What stands out at this site is an arginine. It sits on a target helix, within reach of two acidic side chains from the binder, and the rest of the interface spreads out around it. The target is an NADPH-dependent FMN reductase-like domain-containing protein from Flavobacteriales, and the chain used may be only one domain of it. The binder is a 67-residue minibinder: two helices joined by a glycine-rich loop. Both the structures and the outcomes below were computed, not measured, so any of these binding effects could turn out to be wrong.

Target sequence: MKIIAFGASYSRDSINKEWARFVALQISKESSEVLDLNDFDLPVYTVEREKNGIPKAVGSFISKLNSADLLVISFAEYNGSYTAGFKNLFDWASVHTLKMFEGKKLILLSTAPGKRGGRTVLNAAIERFPRHGGEIIGTMTLPNFKENFDPGTGFKNDQIREIFESFMNEIKRVITKC
Starting binder sequence: MTEEERIEKLEKQMLSLIEMAMEVIGDIQAVLAKGGGSPEARQQLRAKLVELRSILNALEKAIERMQ

Folding the sequences together gives this model.
Amino acid sequence: MKIIAFGASYSRDSINKEWARFVALQISKESSEVLDLNDFDLPVYTVEREKNGIPKAVGSFISKLNSADLLVISFAEYNGSYTAGFKNLFDWASVHTLKMFEGKKLILLSTAPGKRGGRTVLNAAIERFPRHGGEIIGTMTLPNFKENFDPGTGFKNDQIREIFESFMNEIKRVITKC
Amino acid sequence: MTEEERIEKLEKQMLSLIEMAMEVIGDIQAVLAKGGGSPEARQQLRAKLVELRSILNALEKAIERMQ
């Protein structure tokens, strides 16, 4: 089973990348690849630019998605929605391959410094992503990132850790059925 | 830590878990308000139920620790 994980952000210090990486590695260290969205730099999508040809970076991104059986994506929330960079990647990807998640299992996550943990953008993704294929097998927010989590040592909050452990048990049951 | 301090800490943790559960319940209500019959809505509801169950499991463990 191949796992692709990324934070839906072009920020170099993405807490969502760290959260997605952690979850993917808890499932399988050997089968996980973590993407950096900065490897897929794209102009802002317009109909005119599409007519001139879909950038090669879009195809490269789709190729990474196609290699995976499981996607672990954590969404950064800017102004109650996706980051501009990720939304642009998603729009380009959708005109290349509308069903970009077909045949794949999805774990959709979010985190933020505040108590809502990116819940608004996560809910938007949960609603939108099934239209592009895939099966959502689990979702989770990680609120108050700095207070609750350290990328090097894990959870700093026992209640969040226990929620995560229960979440992982659910995920592992679904994964082993395949 | 005194027993009183331990119980107060557990109570705060349980209230926090309840707040988290209420947010997930609100999300479920919003999905149903838009119409829950589509395959897409069922996926959303299933994902939210997993999330809610995980929080309730943590709450049950907190209750066990009260004694």

The arginine is the target's Arg119. In the starting model, the binder's Asp27 (helix 1) and Glu51 (helix 2) both formed salt bridges with it. Further along the same target helix, the binder's Lys34 paired with Glu127. Around the target's 134–137 loop, the binder's Gln43 hydrogen-bonded to the backbone of Gly134 and Ile136. A second target helix, running from Asp158 to Arg173, offered a mix of acids (Glu162, Glu170), Gln159 and greasy residues (Ile163, Phe167). Binder helix 1 met it with Gln13, Leu17 and Met20, and helix 2 with Arg53, Ser54, Ile55 and Arg65. Each candidate below was made from the working design, meaning the best one so far, and was judged against it.

The first candidate carried Ala62Leu, near the end of binder helix 2. Its predicted effect was positive, so it became the working design. Ala62 had made no lasting contact with the target, and Leu62 only grazed Gln159. Nearby, though, Ala58 now rested against Glu162 and Ile163, and Lys61 formed a salt bridge with Glu162. The larger nonpolar side chain may have helped settle this end of the helix, although its own contact was slim.

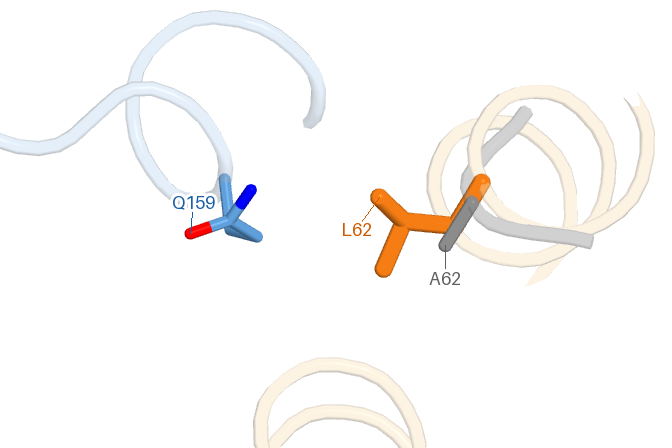
Close-up of Ala62Leu, with the old side chain in gray, the new one in orange and the target's Gln159 in blue. Only one of the repeated predictions is pictured each time, with dashes for its possible hydrogen bonds; the text goes by what most predictions agree on, which may be fewer bonds.

Next came Met20Phe, in the middle of binder helix 1. The modelled interaction got weaker, and Met20 was kept. Met20 had been lying against the target's Ile160 and Ile163. For Phe20 the model gave no trustworthy placement, so there are no new contacts to explain the drop; the rigid bulk of an aromatic ring is one possible reason.

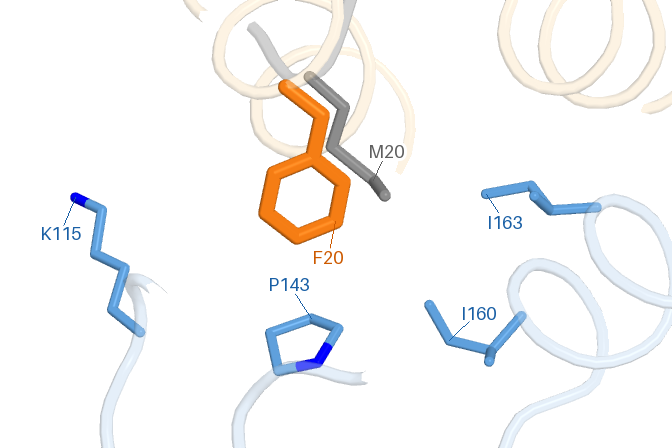
Close-up of Met20Phe with the target's Lys115, Pro143, Ile160 and Ile163.

Another candidate tested Glu51Asp on binder helix 2. Predicted affinity fell sharply, and the substitution was dropped. Glu51 had hydrogen-bonded to the target's Thr139, and in the starting model it also paired with Arg119. Asp keeps the negative charge but is shorter, so it probably reached these partners less well. That remains a guess, since Asp51 could not be placed reliably.

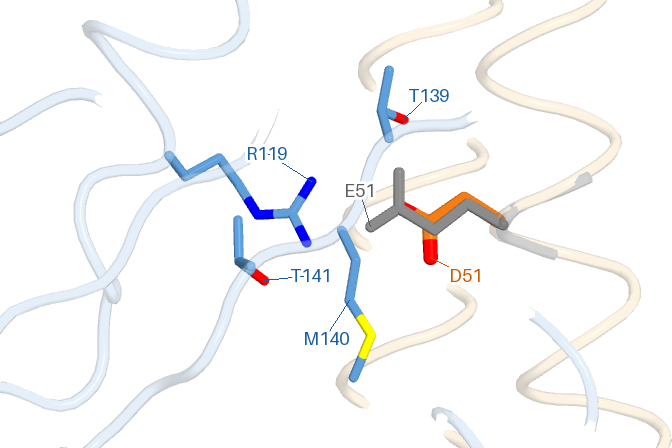
Close-up of Glu51Asp with the target's Arg119, Thr139, Met140 and Thr141.

Lys48Val, one helical turn before Glu51, was the substitution in the following candidate. The predicted effect was strongly negative, and Lys48 stayed. Lys48 had hydrogen-bonded to the target's Asn123. Valine's side chain cannot form a hydrogen bond, which fits the loss, though again the model gave no dependable position for the new residue.

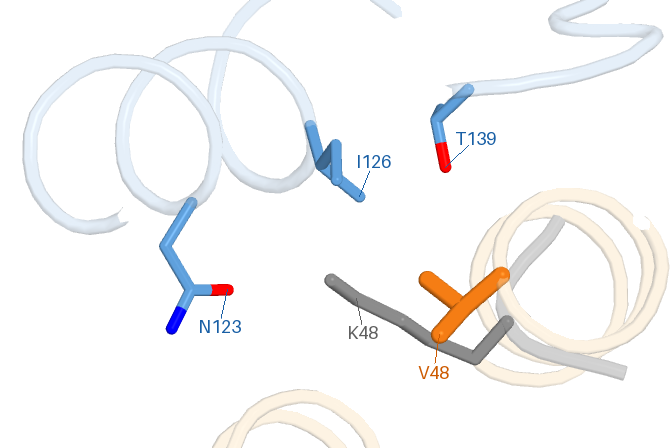
Close-up of Lys48Val with the target's Asn123, Ile126 and Thr139.

Two substitutions on helix 2 were then made together: Lys48Tyr and Ser54Val. The modelled interaction became far stronger, and the pair went into the working design. Tyr48 kept the hydrogen bond to Asn123 and added contact with Asn123 and Ile126. Ser54 had hydrogen-bonded to the backbone of Phe167 and touched its side chain; Val54 instead lay against Ile163, Ser166, Phe167 and Glu170, while its own backbone hydrogen-bonded to Ser166. Both changes put more nonpolar surface against the target, a likely source of the gain, but the test can't say how much each contributed. A few contacts were lost as well, including those of Met20 with Ile160 and Ile55 with Ile163.

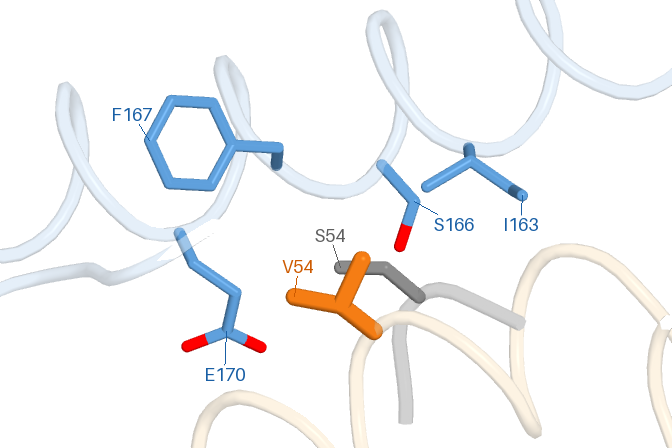
Close-up of Ser54Val with the target's Ile163, Ser166, Phe167 and Glu170.

Arg53Asp, right beside Val54, came next. Predicted affinity dropped a long way, so Arg53 remained. Arg53 had formed a salt bridge with the target's Glu170, despite sitting near the positive Arg173. Asp53 made no lasting contact. The likely reason is charge: the substitution put a negative side chain where the partner was already negative.

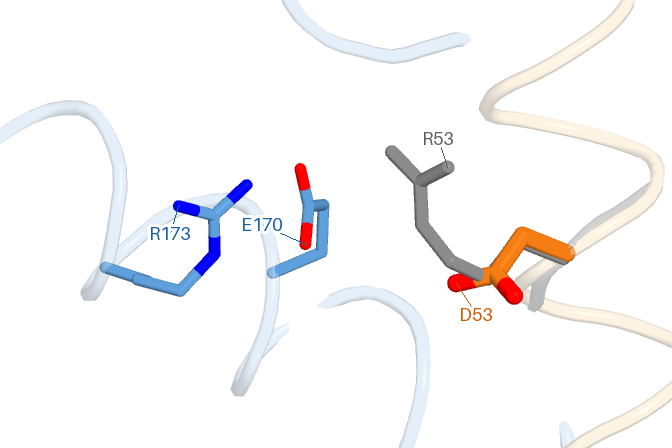
Close-up of Arg53Asp with the target's Glu170 and Arg173.

With Ala47Gln, also on helix 2, the predicted effect was negative, and the working design did not change. Ala47 had rested against the target's Ile136. Gln47 kept that contact and even added a hydrogen bond to the Ile136 backbone. Meanwhile, Gln43 lost its hydrogen bond to the backbone of Gly134, and Glu40 came away from Pro130. The larger side chain may have disturbed these neighbors, but other contacts were gained, so the contacts alone don't settle it.

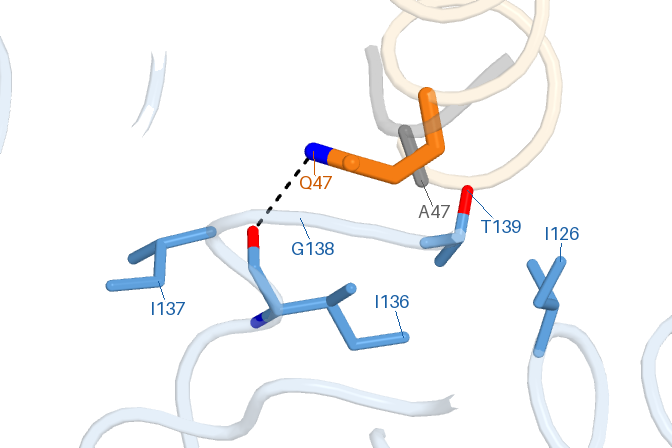
Close-up of Ala47Gln with the target's Ile126, Ile136, Ile137, Gly138 and Thr139.

Leu17Thr moved the testing back to helix 1. Here the modelled interaction got stronger, and Thr17 was carried forward. Leu17 had lain against the target's Gln159 and Ile163. Thr17 gave up the greasy contact with Ile163 and hydrogen-bonded to Gln159 instead. A polar side chain plausibly suits the polar Gln159 better. Elsewhere, Glu23 now touched Arg119, and Glu51 touched Thr139.

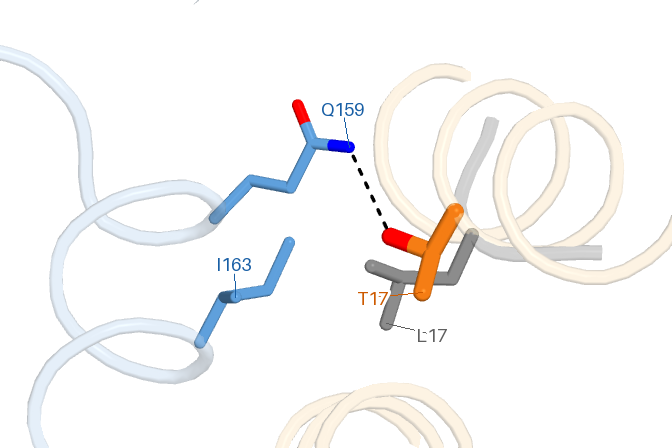
Close-up of Leu17Thr with the target's Gln159 and Ile163.

A double candidate combined Lys34Ala, at the end of helix 1, with Val54Ser on helix 2. Its predicted affinity fell, and neither substitution was kept. Lys34 had paired with the target's Glu127, and Ala34 touched nothing steadily. Ser54 still met Ser166 and Phe167 but lost Ile163 and the backbone hydrogen bond to Ser166. A lost charge pair and a smaller nonpolar surface could each account for the result, and nothing here separates them.

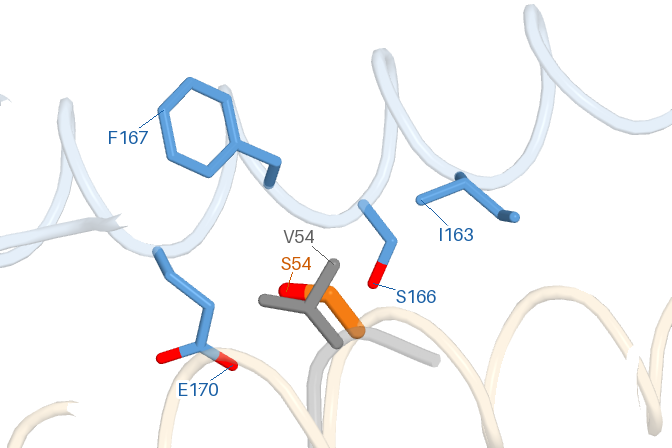
Close-up of Val54Ser with the target's Ile163, Ser166, Phe167 and Glu170.

The candidate after that had Arg65Lys, close to the end of helix 2. The predicted effect was about nil, so Arg65 was retained. Arg65 had formed salt bridges with the target's Asp158 and Glu162, and Lys65 kept both while losing some side-chain packing. Keeping the positive charge probably kept most of what the residue offered.

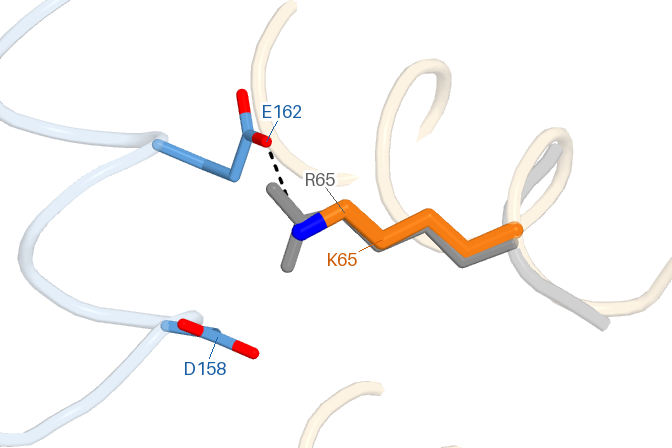
Close-up of Arg65Lys with the target's Asp158 and Glu162.

Arg46Lys, on the same helix, left predicted affinity roughly where it was, and the working design stood. Arg46 had made no lasting contact. Lys46 formed a salt bridge with the target's Glu135, while Arg65 lost its packing against Glu162. Why the new charge pair brought no predicted gain isn't clear from the contacts.

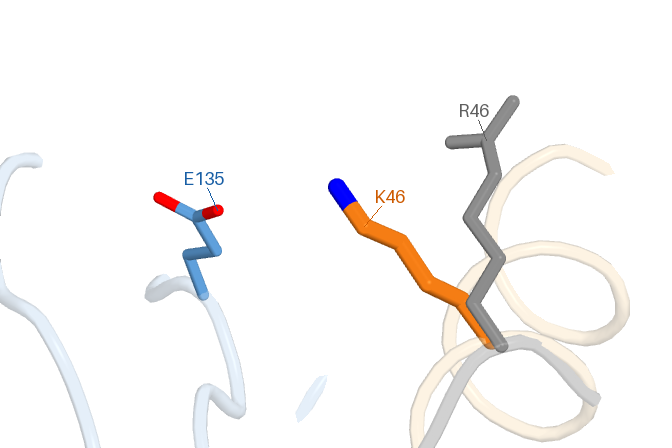
Close-up of Arg46Lys with the target's Glu135.

Ser16Tyr on helix 1 and Lys61Arg on helix 2 were tried as a pair. Together they made no real difference to the modelled interaction, and neither was adopted. Ser16 had hydrogen-bonded to the target's Gln159; Tyr16 lay against Gln159 and hydrogen-bonded to the backbone of Lys115. Arg61 stayed against Glu162, as Lys61 had, and added a salt bridge. The new contacts look favorable, yet the prediction showed no benefit, and one substitution may have masked the other.

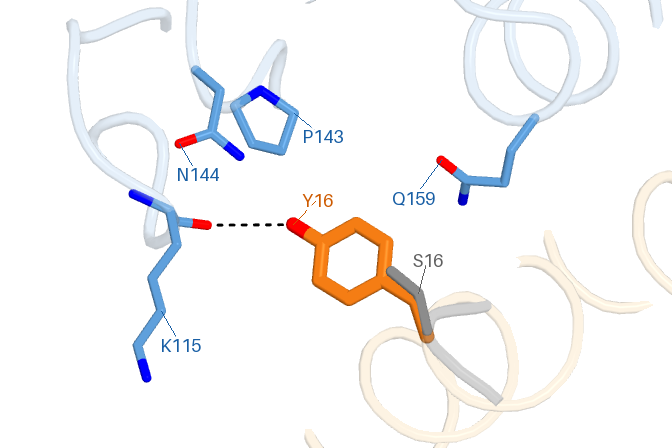
Close-up of Ser16Tyr with the target's Lys115, Pro143, Asn144 and Gln159.

Another pair joined Val24Glu on helix 1 with Gln44Arg on helix 2. The predicted effect was strongly negative, and both were rejected. Val24 had only skimmed the target's Arg119, whereas Glu24 formed a salt bridge with it, as Glu23 now did too. Glu51, however, lost both its salt bridge with Arg119 and its hydrogen bond to Thr139. Arg44 kept Gln44's contacts with Ile126 and Glu127. One reading is that an extra acid competed for Arg119 at Glu51's expense, though the two substitutions weren't tested apart.

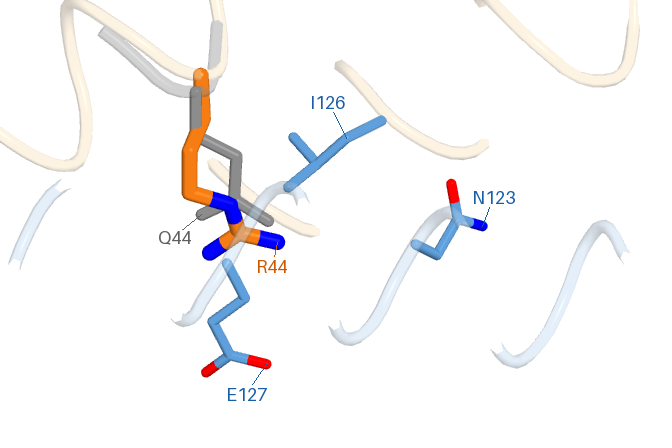
Close-up of Gln44Arg with the target's Asn123, Ile126 and Glu127.

Thr17Val and Val24Met, both on helix 1, formed the next candidate. The modelled interaction weakened, so Thr17 and Val24 stayed. Val17 rested against the target's Gln159 but lost the hydrogen bond Thr17 had made. Met24 settled against Arg119, while Asp27 lost its salt bridge there and Glu23 its contact. Valine is close to threonine in size but lacks the hydroxyl, which may matter beside Gln159; the disturbance around Arg119 is an equally good suspect.

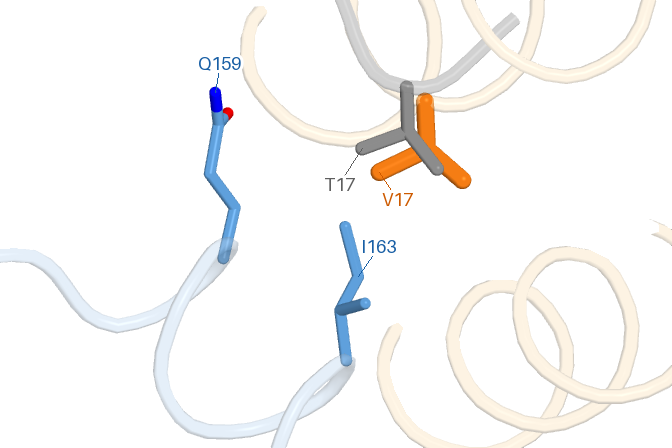
Close-up of Thr17Val with the target's Gln159 and Ile163.

Position 20 came up again with Met20Gln. Predicted affinity barely moved, and Met20 was kept. Met20 had been touching the target's Ile163; Gln20 hydrogen-bonded to Gln159 instead, while Ser16 lost its own hydrogen bond to that residue. One polar contact seems to have replaced another, which would fit an even result.

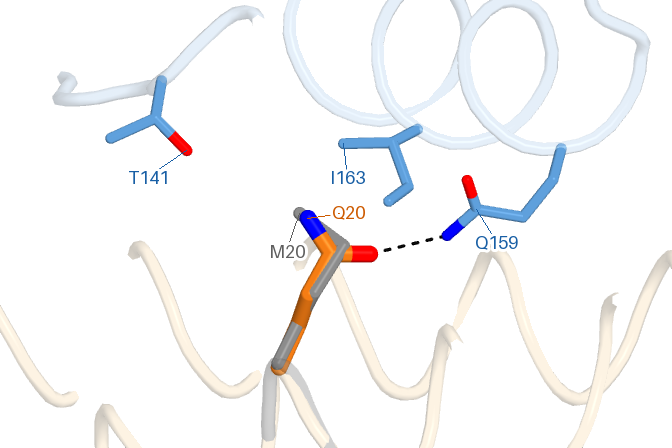
Close-up of Met20Gln with the target's Thr141, Gln159 and Ile163.

Met20Val followed at the same position. This time the predicted effect was negative, and the working design was left alone. Val20 made no lasting contact, and Val54 also lost its hold on Ile163. Valine is shorter than either methionine or glutamine, so it probably fell short of the target.

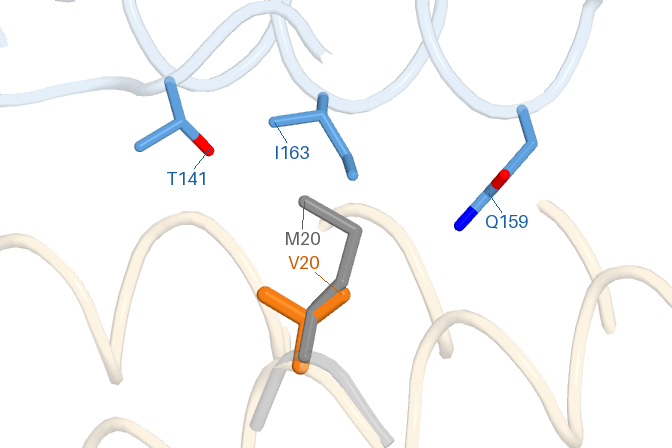
Close-up of Met20Val with the target's Thr141, Gln159 and Ile163.

The last candidate carried Arg65Leu. There was no clear change in the modelled interaction, so Arg65 stayed. Leu65 lost both salt bridges, to Asp158 and Glu162, but still rested against Asp158, and Leu62 now touched Asp158 too. Taken with the lysine result, this suggests that the charge pairs here contributed little to the prediction.

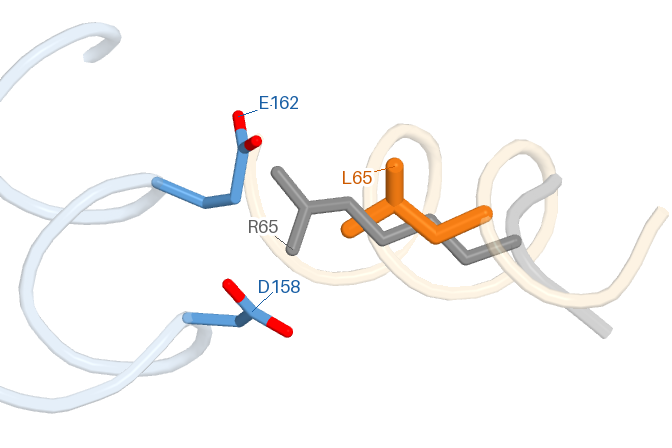
Close-up of Arg65Leu with the target's Asp158 and Glu162.

The overall best was therefore the working design with Leu17Thr, Lys48Tyr, Ser54Val and Ala62Leu. Its predicted affinity was far above that of the starting binder, and its interface was modelled with confidence.

Final binder sequence: MTEEERIEKLEKQMLSTIEMAMEVIGDIQAVLAKGGGSPEARQQLRAYLVELRVILNALEKLIERMQ

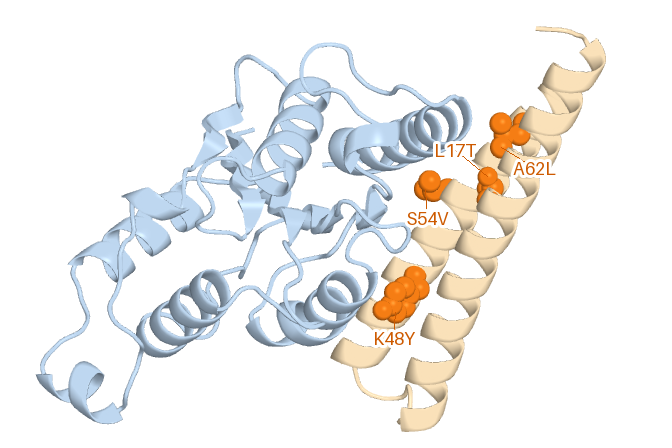
The whole final complex, with the target in pale blue, the binder in pale orange and the side chains that differ from the start as orange spheres.

So what does this target want from a binder? Around Arg119, the predictions favored acids of the right length: Glu51 did far better than Asp, and Asp27 was also paired there in the final model. Adding another acid at position 24 is best avoided, with the caveat that it was tested only alongside Gln44Arg. Facing Asn123 and Ile126, position 48 called for a side chain that can hydrogen-bond, and the aromatic Tyr looked best, although it arrived together with Val54. Valine there was much worse.

Against the second target helix, position 53 needed a positive charge to meet Glu170, not a negative one. Position 54 seemed to prefer a nonpolar side chain against Ile163 and Phe167, but it was never tested alone. Position 17 favored a small polar residue beside Gln159. Position 20 accepted the long, flexible Met or Gln, but not Phe or the short Val. Near the 134–137 loop, position 47 was best left small. Position 62 gained from Leu, while position 65 tolerated Arg, Lys or Leu, which leaves it free for other design needs.